Redesigning a nanobody against a winged helix-turn-helix domain

The target was a bacterial winged helix-turn-helix domain-containing protein, and the binder was a 126-residue nanobody.

Target sequence: MTSQDDVSAIGTTAGVVWKELHQNGPMTVAALKKVQNLSESEVQRAIGWLAREEKIRFEKQGKGVLIALK

Starting nanobody: QVQLQESGGGLVQAGGSLRLSCAASGGTLSIYNMAWFRQAPGKAREFAAGISRSGGTTDYEDSVKGRFTISRDNAKNTMYLQMNSLKPEDTAVYYCAAIRLSSDDIQREDDYWAYWGKGTQVTVSS

In silico complex, binder last:
Amino acid sequence: MTSQDDVSAIGTTAGVVWKELHQNGPMTVAALKKVQNLSESEVQRAIGWLAREEKIRFEKQGKGVLIALK
Amino acid sequence: QVQLQESGGGLVQAGGSLRLSCAASGGTLSIYNMAWFRQAPGKAREFAAGISRSGGTTDYEDSVKGRFTISRDNAKNTMYLQMNSLKPEDTAVYYCAAIRLSSDDIQREDDYWAYWGKGTQVTVSS
């Protein structure tokens, strides 16, 4: 897999994560990993992609953080 | 966003029963998978029981299976935990938790769950 394929994979996963957030509302990282069978690194890279695109916000819930669409 | 409030905790003799309630506001429970967790003094918060949004799937930690029954009443926007045959080792703060998902999947890890109540104390004396 080339470095361009790695970049494309992040964008693809970001789309999958976006779709989950749209369908379910705010989610934890653990939930995103489980429902899409994604690794921690895949979810975090996708979150970074979406954050840079200003598509998401972070909600604090006690000691945890929820990922939500703007 | 949904806010959760537990009630029904208290002091009870070993062998006794309690029913805990988790009332929701700011949202309807019918779209949430729900769970009860408990945290004994000096221990990590641990899964006790879970119920899917449909009510069709339930899960119980082995030590409570057969003694605890999780249920939900979506018309009252409330989840319940009926606790029978209580033992001193059931002493803990009990928390309700929720997550909105379309699947009936119940996960035991506490970092999976999105919304939490503040907890209600259950103390079982010998």

The site on the target spanned helical residues (Gln23, Asn24, Ala30, Ala31, Lys34, Val35, Gln36), a loop (Pro26, Met27, Thr28) and strand residues (Glu59, Gln61, Leu66). The starting nanobody met it through the CDR3 loop. Numbering is sequential along each chain, not an antibody scheme.

All structures and outcomes here were computed, and none was measured. Each trial made substitutions in the incumbent, the best nanobody so far, and was compared with it.

Trial 1. Ser103Lys in the binder's CDR3 was expected to raise affinity for the target. Serine had no steady contact, whereas lysine rested against the target's Val35, probably because its long hydrocarbon stem could reach that nonpolar surface. The neighbouring Ser102 also gained a backbone hydrogen bond to the target's Asn24. This variant became the incumbent.

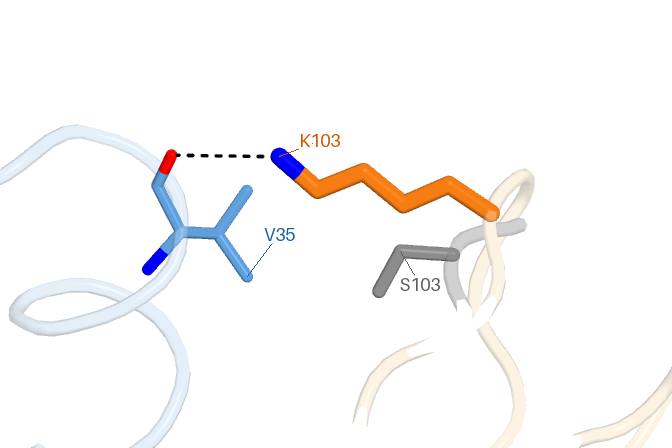
Ser103Lys beside the target's Val35, with the old side chain in gray, the new one in orange and target residues in blue. The close-ups each come from a single predicted structure, whose polar contacts are dashed; the discussion ignores those that don't recur across predictions.

Trial 2. Introduced into the incumbent, Leu101Ala in CDR3 produced a large predicted loss in binding. Leucine had nestled against the target's Asn24, Met27 and Val35, while alanine only grazed Asn24. The binder's Tyr112 also lost contact with Ala30 and Lys34, suggesting that leucine's bulk both filled this patch and helped seat the loop. Leucine stayed.

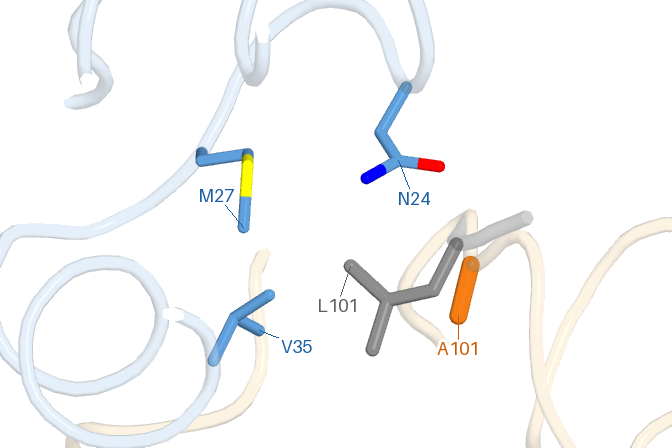
Leu101Ala with the target's Asn24, Met27 and Val35.

Trial 3. For the CDR3 variant carrying Ser102Lys, Tyr112Ile and Trp113Phe, the modelled strength of binding shrank. Lys102 kept the backbone bond to the target's Asn24 and added contact with Gln23. Ile112 retained tyrosine's partners, and either ring at 113 merely brushed Thr28. However, the binder's Leu101 slipped off Asn24 and Met27, and its Arg45 came near the target's like-charged Lys63. Either change might have hurt, and none of the substitutions was kept.

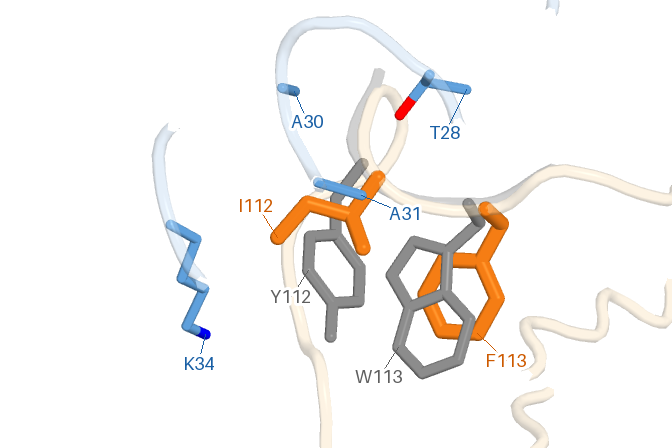
Tyr112Ile and Trp113Phe with the target's Thr28, Ala30, Ala31 and Lys34.

Trial 4. Arg53Lys in CDR2, with Asp105Ile and Gln107Asp in CDR3, was expected to raise affinity. Position 53 made no steady contact in either form. Ile105 lay against the target's Lys34 and Val35, where aspartate had found no lasting partner, and Asp107 replaced glutamine's packing on Lys34 with a salt bridge. The pair plausibly suited lysine's greasy stem and charged tip, though neither was tested alone. The binder's Arg100 gained hydrogen bonds to Gln23 and Asn24, while Leu101 shifted from Asn24 to Ala31 and Ser102 lost its bond to Asn24. All three substitutions were carried forward.

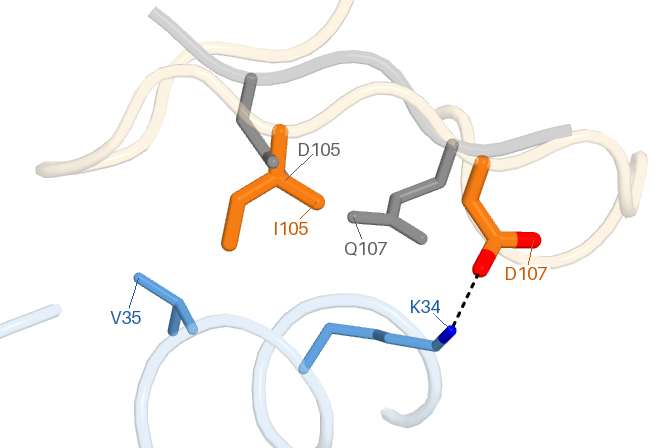
Asp105Ile and Gln107Asp with the target's Lys34 and Val35.

Trial 5. Together, Ser102Lys and Tyr112Arg in CDR3 produced a large predicted loss in binding. In the incumbent, Ser102 hydrogen-bonded to the target's Glu20, and Tyr112 covered Ala30, Ala31 and Lys34 while its backbone bonded to Thr28. The variant could not be placed reliably on the target, so its contacts were unknown. It was discarded.

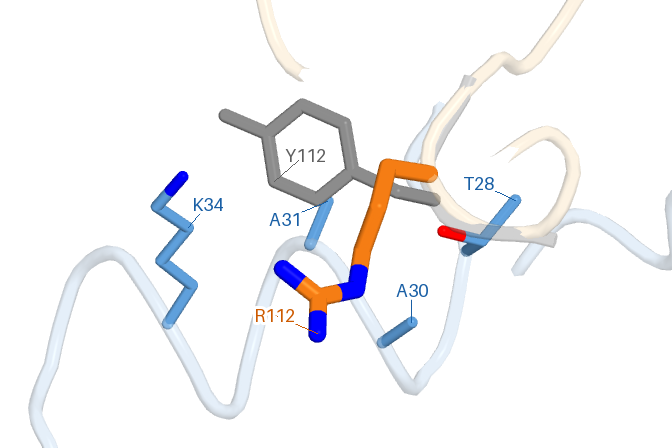
Tyr112Arg with the target's Thr28, Ala30, Ala31 and Lys34.

Trial 6. With Ser102Pro, Asp107Tyr and Tyr115Leu in CDR3, predicted binding strength shrank sharply, and no dependable binding arrangement emerged. Proline lacked the backbone NH and hydroxyl that serine could offer the target's Glu20. Tyrosine at 107 could not form the salt bridge to Lys34, and Leu115 removed a ring that had rested on Leu66. Any of these could have mattered, and all were dropped.

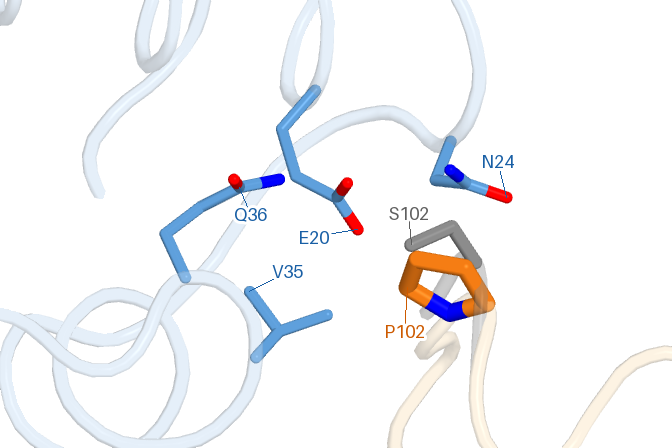
Ser102Pro, laid onto the incumbent's pose, with the target's Glu20, Asn24, Val35 and Gln36.

Trial 7. Ile99Ala, Asp111Ser and Ala114Asp in CDR3 were expected to lower affinity greatly. Ile99 had only skimmed the target's Met27, Thr28 and Ala31, and Asp111 had made a backbone bond to Thr28. Ala114 had made one to Gln61 and sat against Leu66. A charge beside that leucine was one possible problem, but the new complex was too uncertain to interpret. The incumbent stood.

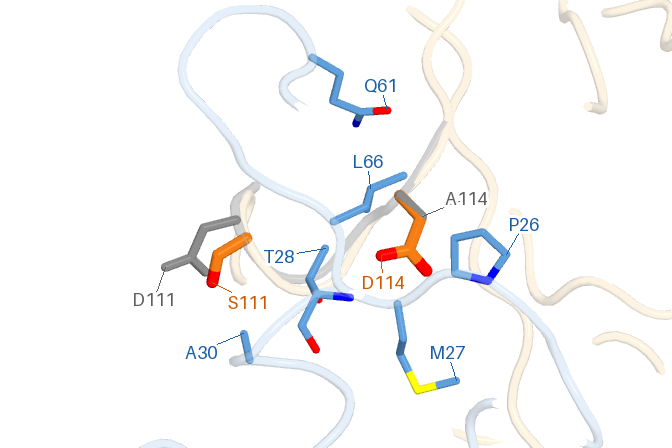
Ala114Asp and Asp111Ser, laid onto the incumbent's pose, with the target's Thr28, Ala30, Gln61 and Leu66.

Trial 8. Introduced alone, Arg100Thr in CDR3 produced a predicted loss in binding. Arginine had hydrogen-bonded to the target's Asn24 and the backbone of Gln23, whereas threonine made only glancing contact with Asn24 and Met27. The binder's Ile99 gained Met27, but Leu101 lost Ala31. A weaker hold around Asn24 may have been the cost. Arginine remained.

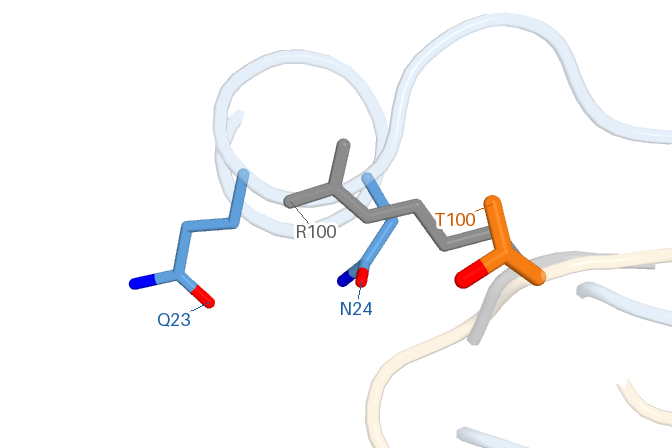
Arg100Thr with the target's Gln23 and Asn24.

Trial 9. For the single CDR3 variant Tyr112Arg, modelled binding strength fell steeply. Tyrosine's contacts with the target's Thr28, Ala30, Ala31 and Lys34 gave way to no credible placement at all. Arginine probably fitted badly because it brought positive charge onto two alanines and next to a lysine. This substitution alone could therefore account for trial 5, and it was rejected.

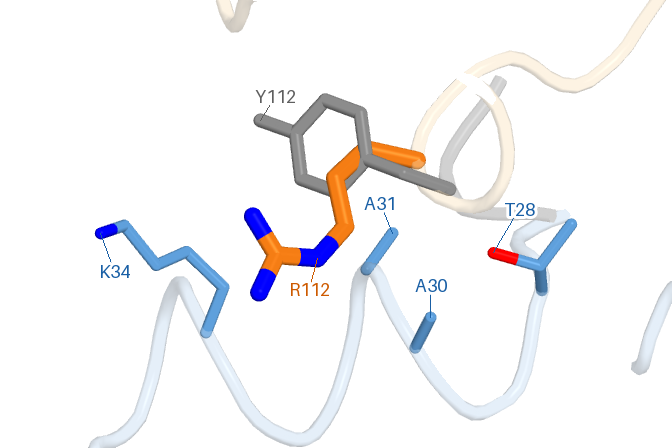
Tyr112Arg among the target's Thr28, Ala30, Ala31 and Lys34.

Trial 10. Asp111Asn in CDR3 was expected to leave affinity essentially intact. Both residues made the same backbone hydrogen bond to the target's Thr28, so the negative charge appeared dispensable when the shape was preserved. With no clear gain, the incumbent kept aspartate.

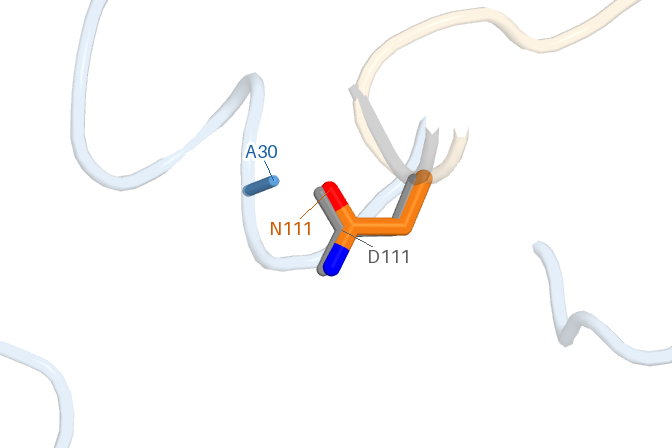
Asp111Asn near the target's Ala30.

Trial 11. Arg100Ser in CDR3 produced little net change in predicted binding. Serine gave up arginine's bond to the target's Gln23 and its packing on Asn24, but still hydrogen-bonded to Asn24, which threonine had not done. A small polar contact apparently sufficed in this design. The incumbent was unchanged.

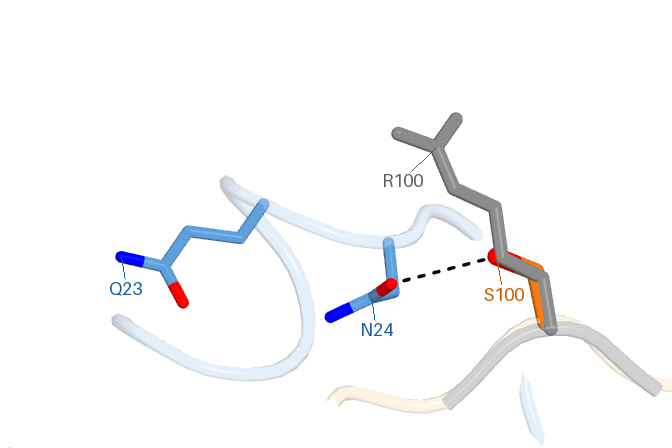
Arg100Ser with the target's Gln23 and Asn24.

Trial 12. For the CDR3 combination Ser102His, Ile105Gln and Tyr112Ser, computed binding strength shrank markedly. His102 bonded to the target's Asn24 instead of Glu20. Gln105 lost isoleucine's grip on Lys34 and hardly reached Val35. Ser112 kept Ala31 and hydrogen-bonded to Lys34, but let go of Thr28 and Ala30. The binder's Arg100 also lost its hydrogen bonds, and Leu101 left Met27. New contacts elsewhere seemingly could not replace the nonpolar packing, and the set was dropped.

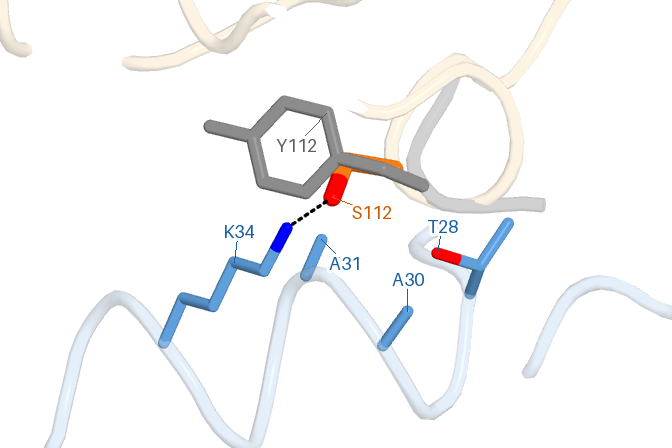
Tyr112Ser with the target's Thr28, Ala30, Ala31 and Lys34.

Trial 13. Ile106Val and Tyr112Phe in CDR3 were expected to raise affinity. Neither residue at 106 steadily touched the target, and phenylalanine kept tyrosine's contacts with Thr28, Ala30, Ala31 and Lys34. The binder's Leu101 moved from Ala31 back to Asn24, Ser102 engaged Gln23 and Asn24, and Arg100 lost its hydrogen bonds. A ring without a hydroxyl may have suited the alanines, but the contacts did not clearly explain the gain. Both substitutions entered the incumbent.

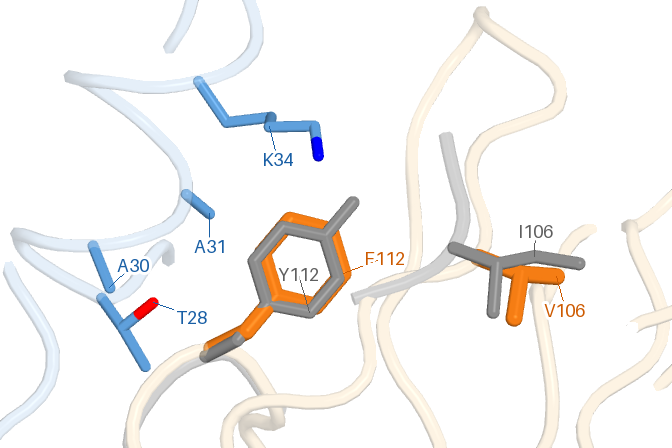
Tyr112Phe and Ile106Val with the target's Thr28, Ala30, Ala31 and Lys34.

Trial 14. Introduced into this incumbent, Ile105Tyr, Asp111Ile and Phe112Tyr in CDR3 produced a large predicted loss in binding. Tyr105 left the target's Val35 and scarcely met Lys34. Ile111 touched Ala30 but lost the backbone bond to Thr28, and Tyr112 no longer covered Ala30. Since tyrosine had served at 112 in earlier incumbents, the other two substitutions were the likelier causes. None was retained.

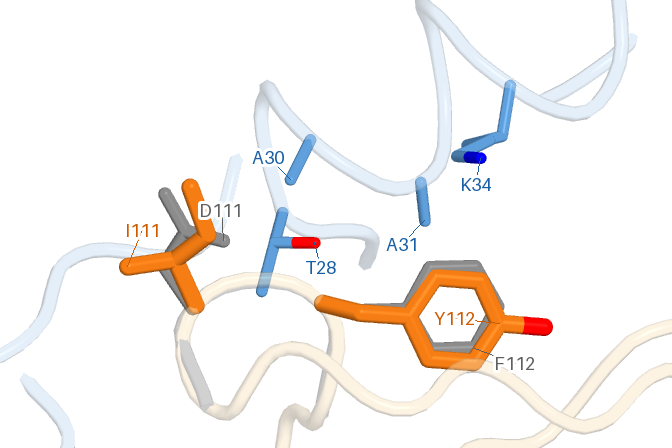
Phe112Tyr and Asp111Ile with the target's Thr28, Ala30, Ala31 and Lys34.

Trial 15. With Thr57Ser in CDR2 and Leu101Ala and Phe112Trp in CDR3, predicted binding strength dropped heavily. Position 57 had no stable contact before or after. Ala101 kept the target's Met27 but lost Asn24 and Val35, and Trp112 lost Lys34. The binder's Ser102 traded packing on Gln23 for a bond to Glu20. Leu101Ala had already been costly alone, so tryptophan's own effect remained unclear. The variant was set aside.

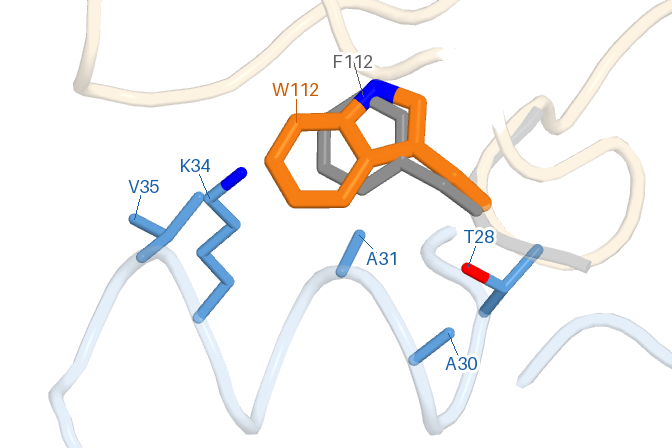
Phe112Trp with the target's Thr28, Ala30, Ala31, Lys34 and Val35.

Trial 16. Arg100His, Lys103Leu and Asp107Glu in CDR3 were expected to lower affinity substantially. His100 stayed against the target's Asn24 and added a bond to its backbone, and Glu107 preserved the salt bridge to Lys34. Leu103 replaced lysine's hydrogen bond to the Val35 backbone with nonpolar contact, while the binder's Ile105 lost Val35. Disturbance around that valine may have contributed, though the contacts hardly explained so large a drop. The incumbent remained.

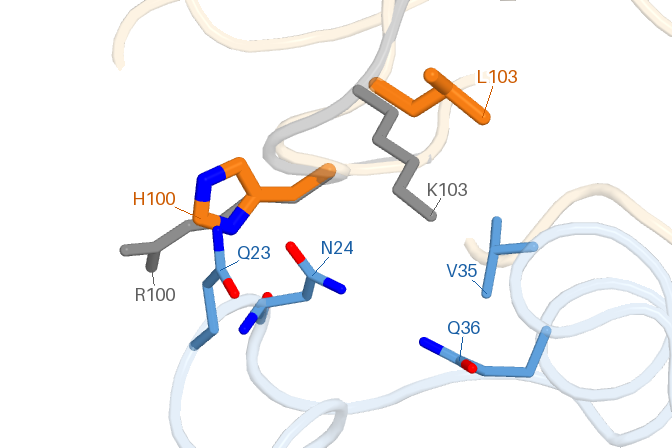
Arg100His and Lys103Leu with the target's Gln23, Asn24, Val35 and Gln36.

The best design overall came from trial 13 and carried Arg53Lys, Ser103Lys, Asp105Ile, Ile106Val, Gln107Asp and Tyr112Phe. It was predicted to bind far better than the starting nanobody, with a confidently modelled interface.

Final nanobody: QVQLQESGGGLVQAGGSLRLSCAASGGTLSIYNMAWFRQAPGKAREFAAGISKSGGTTDYEDSVKGRFTISRDNAKNTMYLQMNSLKPEDTAVYYCAAIRLSKDIVDREDDFWAYWGKGTQVTVSS

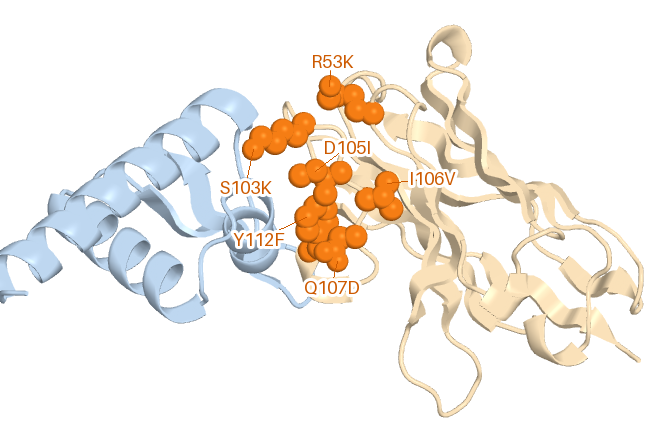
The whole final complex, with the target in pale blue, the binder in pale orange and side chains that differ from the start as orange spheres.

Overall, the predictions favored a CDR3 that covered the target's nonpolar patches. They favored leucine at binder position 101 against Met27 and Val35, and an uncharged ring at 112 over Ala30, Ala31 and Lys34, with phenylalanine in the best design. Lysine at 103 helped on its own, reaching Val35. Isoleucine at 105 and aspartate at 107, gained together, matched the stem and charge of Lys34.

Around this core, the favored design kept backbone bonds from 111 and 112 to the target's Thr28, Ser102 against Gln23 and Asn24, and Ala114 and Tyr115 on Leu66. Position 111 tolerated asparagine, and position 100 tolerated serine but not threonine. The clearest things to avoid were alanine at 101 and arginine at 112. With less certainty, since the evidence came from combined substitutions, the predictions also disfavored losing the Thr28 bonds or pulling position 105 away from Val35.